The target was RclR, the RCS-specific HTH-type transcriptional activator: MLLAETETIRSQNIETNGVDIERVKTMMQYIHEHYMERLTLGSIANAANISNRECARCFQRCIGISPVNYLNDYRVRMAAQMLLQTSDSVLTISENCGFSSSSYFARVFHDAMNCTPKEYRRDH

The starting nanobody, numbered sequentially along its chain, was: QLQLVESGGGLVQAGGSMRLSCAASRNIVLFAMGWHRQAPGKQRELVAKIGSDSTTYADSVKGRFTISRDNTKNTVYLQMNSLKVEDTAVYYCAATPFGSPYDYWGQGTQVTVSS

Co-folded model of the target and the binder:
Amino acid sequence: MLLAETETIRSQNIETNGVDIERVKTMMQYIHEHYMERLTLGSIANAANISNRECARCFQRCIGISPVNYLNDYRVRMAAQMLLQTSDSVLTISENCGFSSSSYFARVFHDAMNCTPKEYRRDH
Amino acid sequence: QLQLVESGGGLVQAGGSMRLSCAASRNIVLFAMGWHRQAPGKQRELVAKIGSDSTTYADSVKGRFTISRDNTKNTVYLQMNSLKVEDTAVYYCAATPFGSPYDYWGQGTQVTVSS
């Protein structure tokens, strides 16, 4: 438990946070602009010119959630807006938000919102 | 997981000033941060919001309250000037990496403004 070890850890965190922050900001912007399309961990990572592994690590260090979970949560928030702003079917909204499967959408939506998409539309 | 802890509340006379602090358990640069308040018998309302390059205030506090952040300390502040009795409420710090709605909430700090 030497002071030198403590200082090294602090210095690494400061440098990592600065680089990580720029990378994650870029990848978040990419997700916001492209969430309705097919996205992979690879396409998200490529937006910041980094590997898939480093993308996942940057997201975890900077905001504490994985890139895939960030994408899914963002898609659910967009879907929630569409449920209230349109009369489109749940299936159509799922597809317009980039979900490949309506059953997967329903599960991710329920996990995020603690209700089904139909219940969300009814109660709001 | 992001934890938020508010401090700085208490009793203040009308016309006075008070600064609230919100300490975050991790880096908040990529989070939108906000202050909300809930007066007795009323719904919780947004007071002020700060994002990466913007701030927003409720009409009732514009010109009197200032939200700010110190990302090196992972802390958000609410400077409250020209306090009124109607500013009496529990004040909550909130955060989200998505813009809205807020995902993380503090436990709140009581602000009481006496005449």
């Amino acid at each position: 438990m030497l002071l030198a070890e403590t200082e090294t850890i602090r210095s690494q965190n400061i440098e990592t946070n600065g680089v990580d922050i720029e990378r994650v900001k870029t990848m978040m912007q990419y997700i916001h602009e492209h969430y309705m399309e097919r996205l992979t961990l690879g396409s998200i990572a490529n937006a910041a010119n980094i590997s898939n592994r480093e993308c996942a690590r940057c997201f975890q260090r900077c905001i504490g959630i994985s890139p895939v979970n960030y994408l899914n949560d963002y898609r659910v928030r967009m879907a929630a807006q569409m449920l209230l702003q349109t009369s489109d079917s749940v299936l159509t909204i799922s597809e317009n938000c980039g979900f490949s499967s309506s059953s997967y959408f329903a599960r991710v939506f329920h996990d995020a919102m603690n209700c089904t998409p139909k219940e969300y539309r009814r109660d709001h | 997981q992001l934890q938020l802890v508010e401090s700085g509340g208490g009793l203040v006379q009308a016309g006075g000033s008070m600064r609230l602090s919100c300490a975050a358990s991790r880096n908040i640069v990529l989070f939108a941060m906000g202050w909300h308040r809930q007066a007795p018998g009323k719904q919780r309302e947004l007071v002020a919001k700060i994002g990466s390059d913007s701030t927003t205030y409720a009409d009732s506090v514009k010109g009197r309250f200032t939200i700010s952040r110190d990302n090196t300390k992972n802390t958000v502040y609410l400077q409250m000037n020209s306090l009124k009795v109607e500013d009496t409420a529990v004040y909550y710090c909130a955060a989200t990496p998505f813009g809205s709605p807020y995902d993380y909430w503090g436990q709140g700090t009581q602000v009481t403004v006496s005449s």

All structures and effects on binding were computed rather than measured, so they may be mistaken.

The first round tried F31W in the binder's CDR1, where phenylalanine rested against the target's I63. The substitution was predicted to be severely damaging. Tryptophan still reached I63, but the binder shifted, and its P97 lost a backbone hydrogen bond to target Y70. The larger ring probably could not fit without displacing its neighbours.

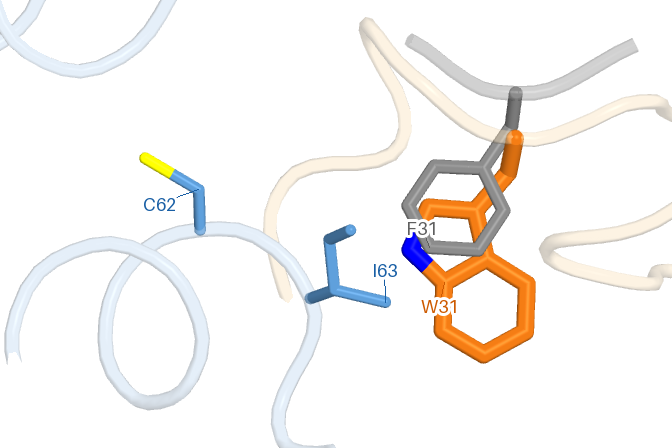
F31W is shown with the old side chain in gray, the new one in orange, and target C62 and I63 in blue. The close-ups each come from a single predicted structure, whose polar contacts are dashed; the description keeps to bonds found in a majority of the models.

Next came P101Y in CDR3, at a proline whose backbone hydrogen-bonded to target R77. It was predicted to be tolerated, with no real gain, and was not kept. Tyrosine preserved that bond, leaned against R77 and hydrogen-bonded to target Y120. The binder's L30 lost touch with target C62, however, which may have offset these additions.

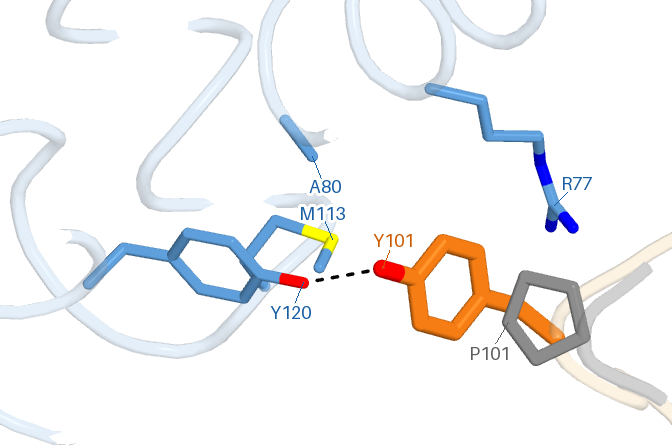
P101Y beside target R77, A80, M113 and Y120.

In CDR1, N27R replaced an asparagine that only grazed target I21 and C62. This was predicted to diminish binding. Arginine lay against target N17 and I21, so it made more contact, and the contacts alone did not explain the setback.

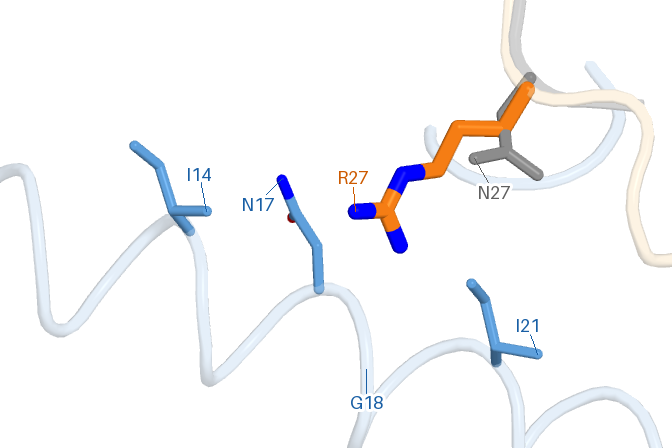
N27R with target I14, N17, G18 and I21.

P101I returned to the proline and its backbone bond to target R77. Predicted binding was essentially unchanged, and proline stayed. Isoleucine kept the bond and added side-chain contact with R77, apparently too little to matter.

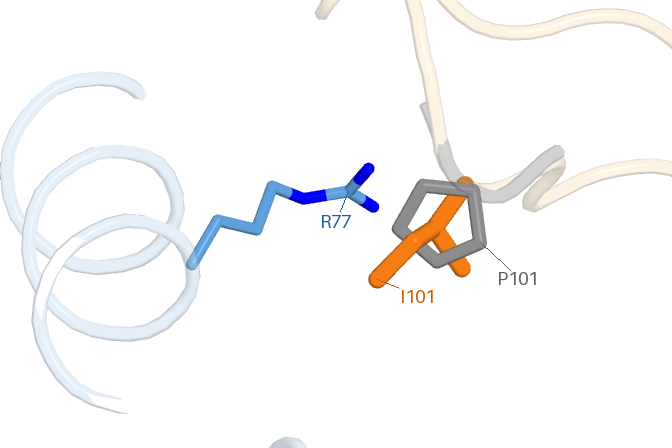
P101I next to target R77.

The same proline, still bonded to target R77, then became leucine. P101L was predicted to boost binding, and it entered the best design so far. Leucine retained the bond and lay along R77, whose side chain offers a nonpolar stretch beneath its charged tip. Isoleucine had made the same contacts, so leucine's branching farther from the backbone may simply have fitted better.

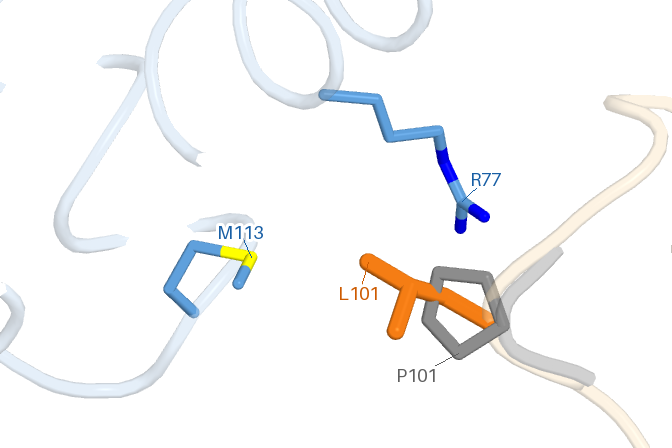
P101L with target R77 and M113.

On that background, L30F changed a CDR1 leucine nestled among the target's helical residues I21, V24, K25, C62 and I63. The prediction was sharply diminished binding. Phenylalanine touched all of these and target M28 too, but its broad, rigid ring probably suited this largely hydrophobic patch less well.

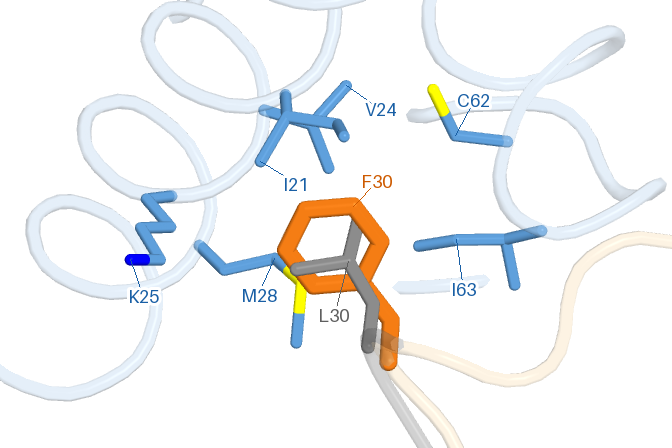
L30F among target I21, V24, K25, M28, C62 and I63.

D103Q removed the charge from a CDR3 aspartate that formed a salt bridge with target R77. It was predicted to be advantageous and was carried forward. Glutamine made no steady contact itself, but the binder moved. Its S100 now met target Y70 and hydrogen-bonded to target D73. Its F98 stopped resting on those residues and took over from P97 in making a backbone bond to Y70. The benefit plausibly came from this rearrangement, which would make the salt bridge less valuable than it looked.

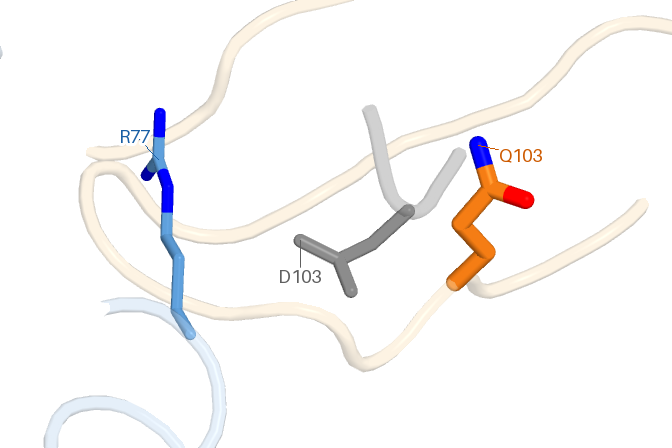
D103Q and target R77.

With P101L and D103Q in place, S100N enlarged the serine that touched target Y70 and bonded to D73. This round was predicted to be damaging. Asparagine contacted both but hydrogen-bonded to Y70's backbone instead, and the binder's L101 lost its backbone bond to D73. Serine's short hydroxyl seemed the better partner for that carboxylate.

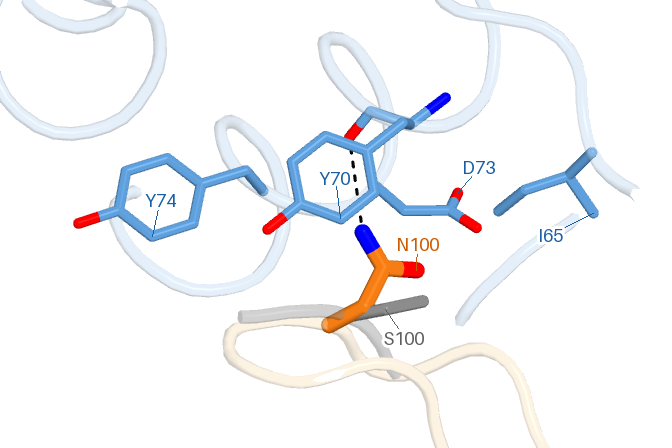
S100N near target I65, Y70, D73 and Y74.

F98Y added a hydroxyl to the CDR3 phenylalanine whose backbone bonded to target Y70. Binding was predicted to diminish greatly. Tyrosine contacted target Y70, D73, Y74 and R77 and hydrogen-bonded to D73, but the binder shifted, and its S100 lost hold of Y70 and D73. The new side chain may have competed with serine for the same site.

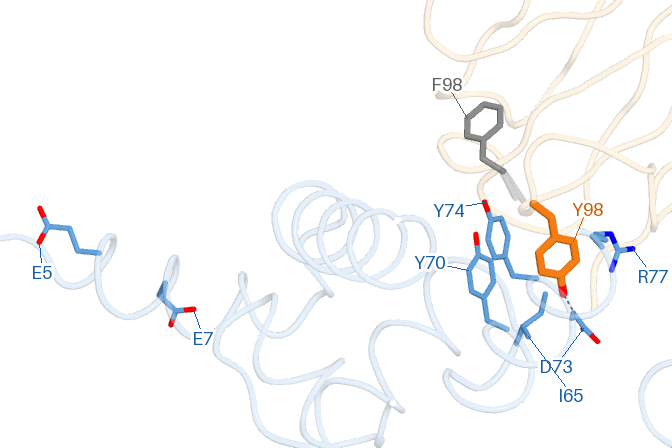
F98Y with target residues including Y70, D73, Y74 and R77.

L101W replaced a leucine that by now sat against target V76 and R77, its backbone bonded to D73. The substitution was predicted to be damaging. Tryptophan touched R77 and reached target M113, but gave up V76 and the D73 bond, suggesting that its bulk altered how the loop was seated.

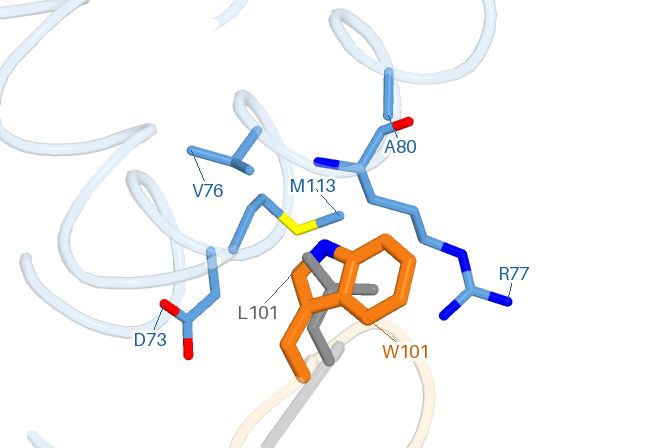
L101W beside target D73, V76, R77, A80 and M113.

L101F put a smaller ring in place of that leucine, beside target D73, V76 and R77. It was predicted to be severely damaging. Phenylalanine kept the D73 bond but likewise traded V76 for M113. Losing V76 may have hurt both variants, although the contacts did not show why phenylalanine fared worse.

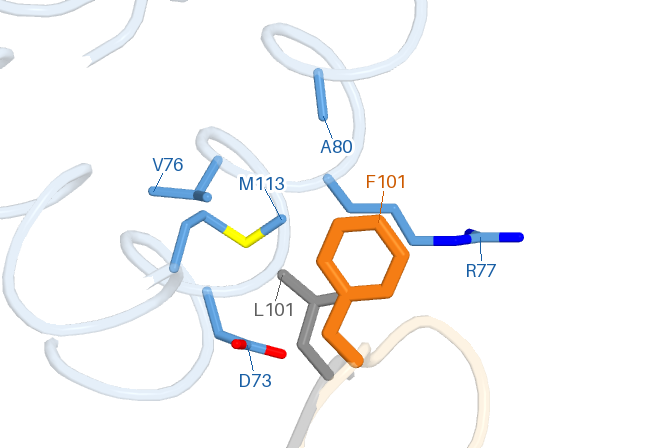
L101F beside target D73, V76, R77, A80 and M113.

Farther along CDR3, Y104F removed the hydroxyl from a tyrosine that hydrogen-bonded to the backbone of target I63. This was predicted to be tolerated, without benefit, so tyrosine remained. Phenylalanine settled against G64 in a target loop, perhaps compensating for the missing bond.

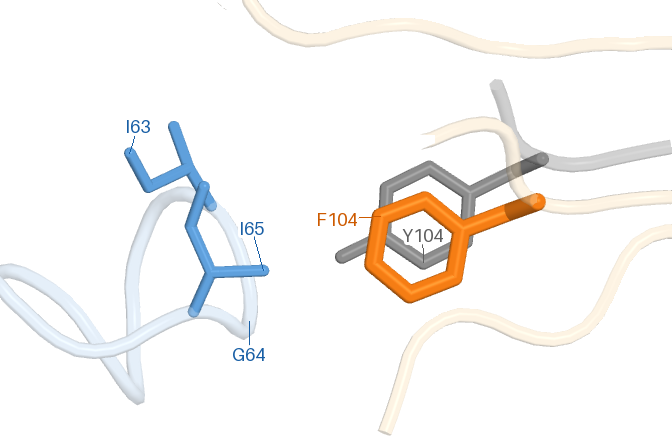
Y104F with target I63, G64 and I65.

Y102H changed a CDR3 tyrosine that leaned on target I65 and made a backbone bond to D73. Histidine was predicted to boost binding and joined the best design so far. Both contacts persisted, while the binder's R26 lost a bond to the backbone of target Q60. The smaller ring may have fitted more easily, but no new contact accounted for the gain.

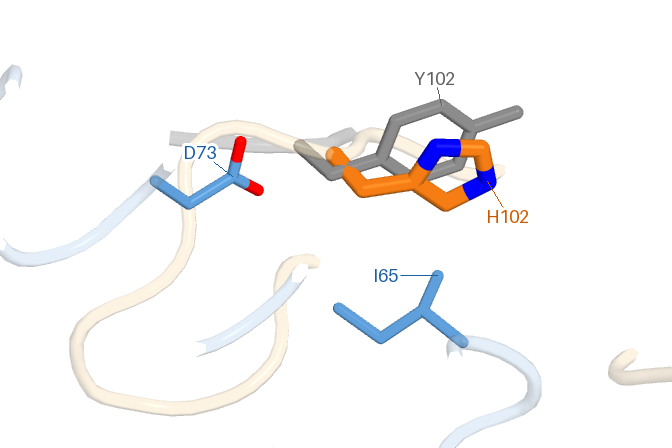
Y102H next to target I65 and D73.

From there, G99P stiffened CDR3 at a glycine that only brushed target H32, Y70, D73, Y74 and R77. It was predicted to diminish binding steeply. Proline made firmer contact with all but D73, while the binder's L101 lost both its contact and its backbone bond with D73. The loop probably needed a backbone shape that glycine allowed and proline did not.

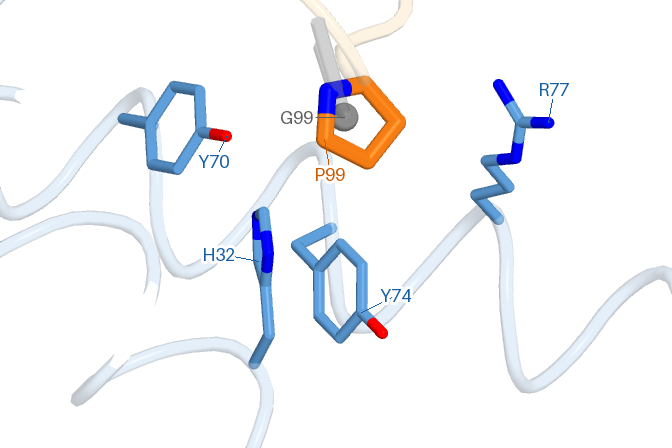
G99P among target H32, Y70, Y74 and R77.

S100V replaced the serine that touched target Y70, hydrogen-bonded to D73 and now also made a backbone bond to R77. Valine was predicted to be damaging. It lay against target Y70, D73 and Y74 but made neither bond, although the binder's G99 picked one up with R77. As with asparagine, losing the hydroxyl's bond to D73 was the likely cost.

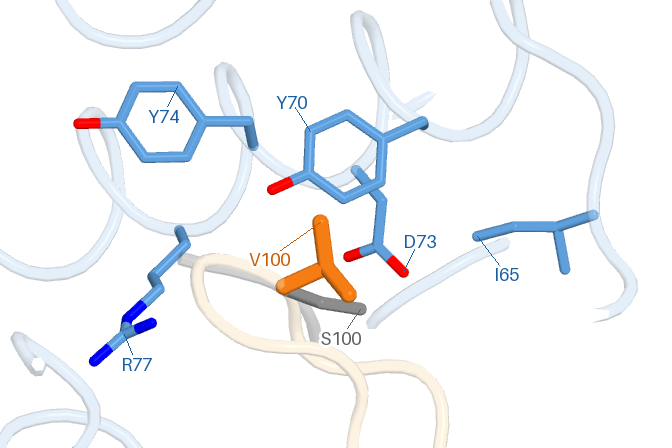
S100V near target I65, Y70, D73, Y74 and R77.

L101Q placed a polar side chain where leucine touched target D73, V76 and R77. The prediction was diminished binding. Glutamine retained only R77, and binder positions 101 and 102 both lost their backbone bonds to D73. Leucine's nonpolar fit apparently helped hold that backbone in place.

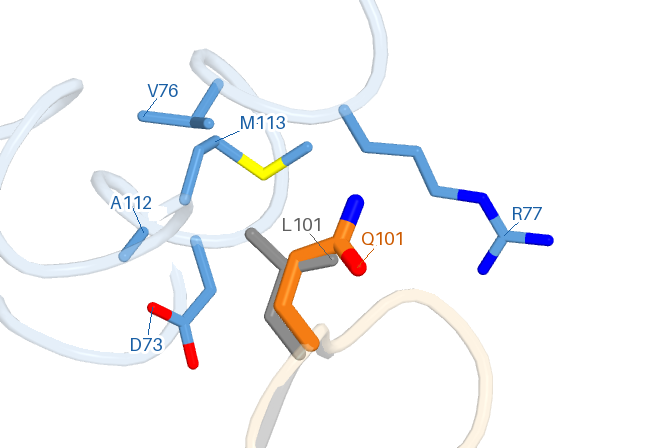
L101Q with target D73, V76, R77, A112 and M113.

L30F was then tried on the updated design, in which leucine contacted target I21, V24, K25, M28 and I63. Again it was predicted to be severely damaging. The ring added target C62, but binder N27 lost contact with target I21, which binder V29 now touched, and binder H102 lost its bond to target D73. Extra bulk here seemed to disturb even CDR3.

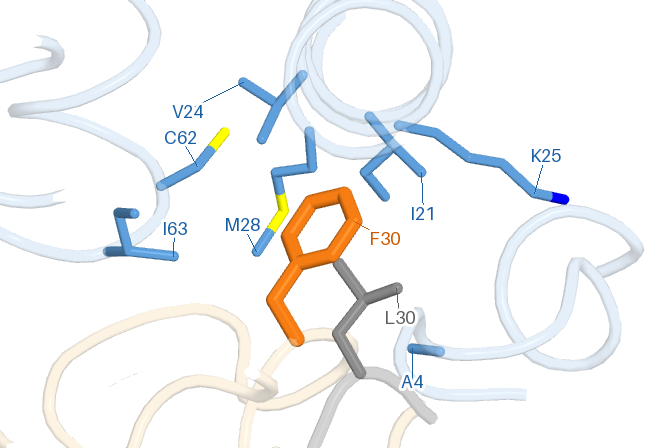
L30F with target residues including I21, V24, K25, M28, C62 and I63.

L30D introduced a negative charge where leucine met target I21, V24, K25, M28 and I63. It was predicted to diminish binding drastically. No reliable bound structure emerged, so the new contacts were unknown. Burying a carboxylate among mostly nonpolar residues would probably have been costly.

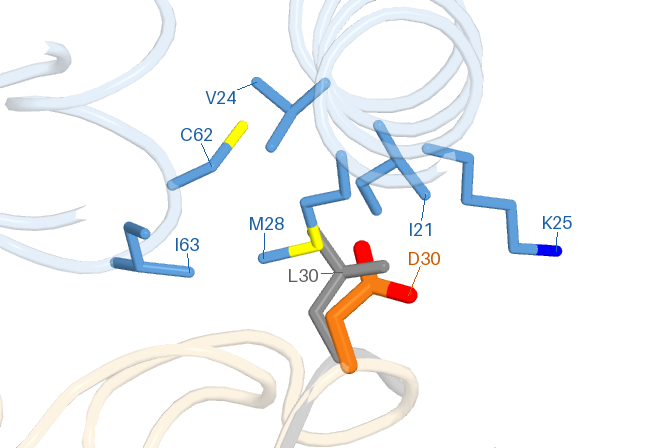
L30D, overlaid on the earlier design's pose, with target I21, V24, K25, M28, C62 and I63.

L30Y exchanged the leucine in that same patch for a ring bearing a hydroxyl. This too was predicted to be highly damaging. The binder shifted, leaving tyrosine against target I9, I21 and K25 and away from V24, M28 and I63. As with phenylalanine, an aromatic ring appeared to be a poor fit.

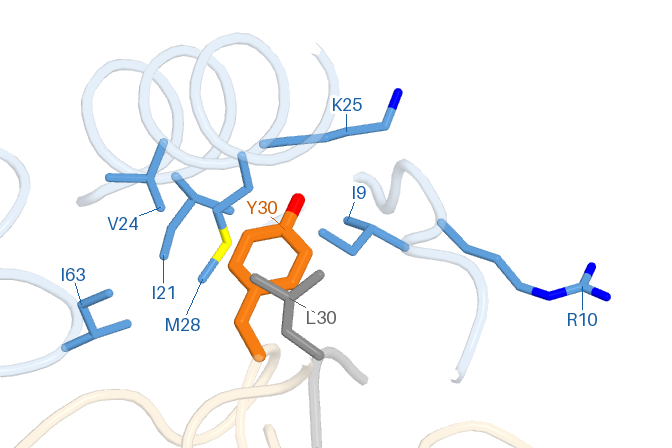
L30Y with target I9, R10, I21, V24, K25, M28 and I63.

The best design overall carried P101L, Y102H and D103Q, which together were predicted to boost binding greatly over the start, with a confidently modelled interface. Its sequence was: QLQLVESGGGLVQAGGSMRLSCAASRNIVLFAMGWHRQAPGKQRELVAKIGSDSTTYADSVKGRFTISRDNTKNTVYLQMNSLKVEDTAVYYCAATPFGSLHQYWGQGTQVTVSS

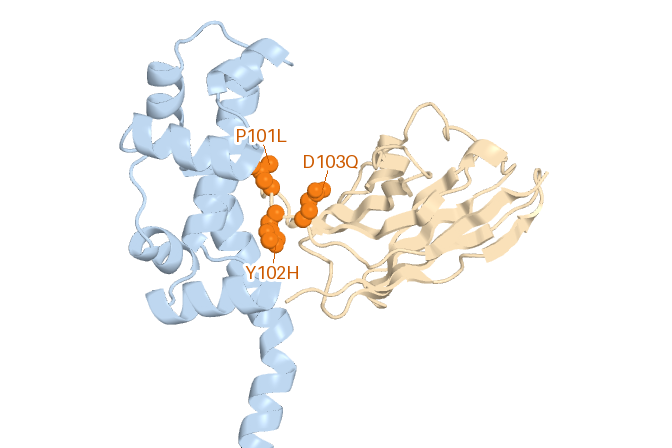
The whole final complex, with the target in pale blue, the binder in pale orange and the substituted side chains as orange spheres.

For this target, the predictions favored a binder that engaged a hydrophobic patch with CDR1 and the helix bearing Y70, D73 and R77 with CDR3. In CDR1, they favored leucine at 30, fitted among target I21, V24, K25, M28 and I63, and phenylalanine over tryptophan at 31. In CDR3, they favored phenylalanine at 98, flexible glycine at 99, a small hydroxyl at 100 for target D73, and leucine at 101 against target V76 and R77. Histidine was preferred to tyrosine at 102, beside target I65, and neutral glutamine to aspartate at 103, while 104 accepted either tyrosine or phenylalanine.

They argued against rings or a negative charge at binder position 30, arginine at 27, tyrosine at 98, proline at 99, and replacing leucine 101 with a ring or glutamine. Additional contacts often brought no predicted benefit, especially when they came at the expense of the hydrogen bonds from binder positions 100 to 102 to the target's D73.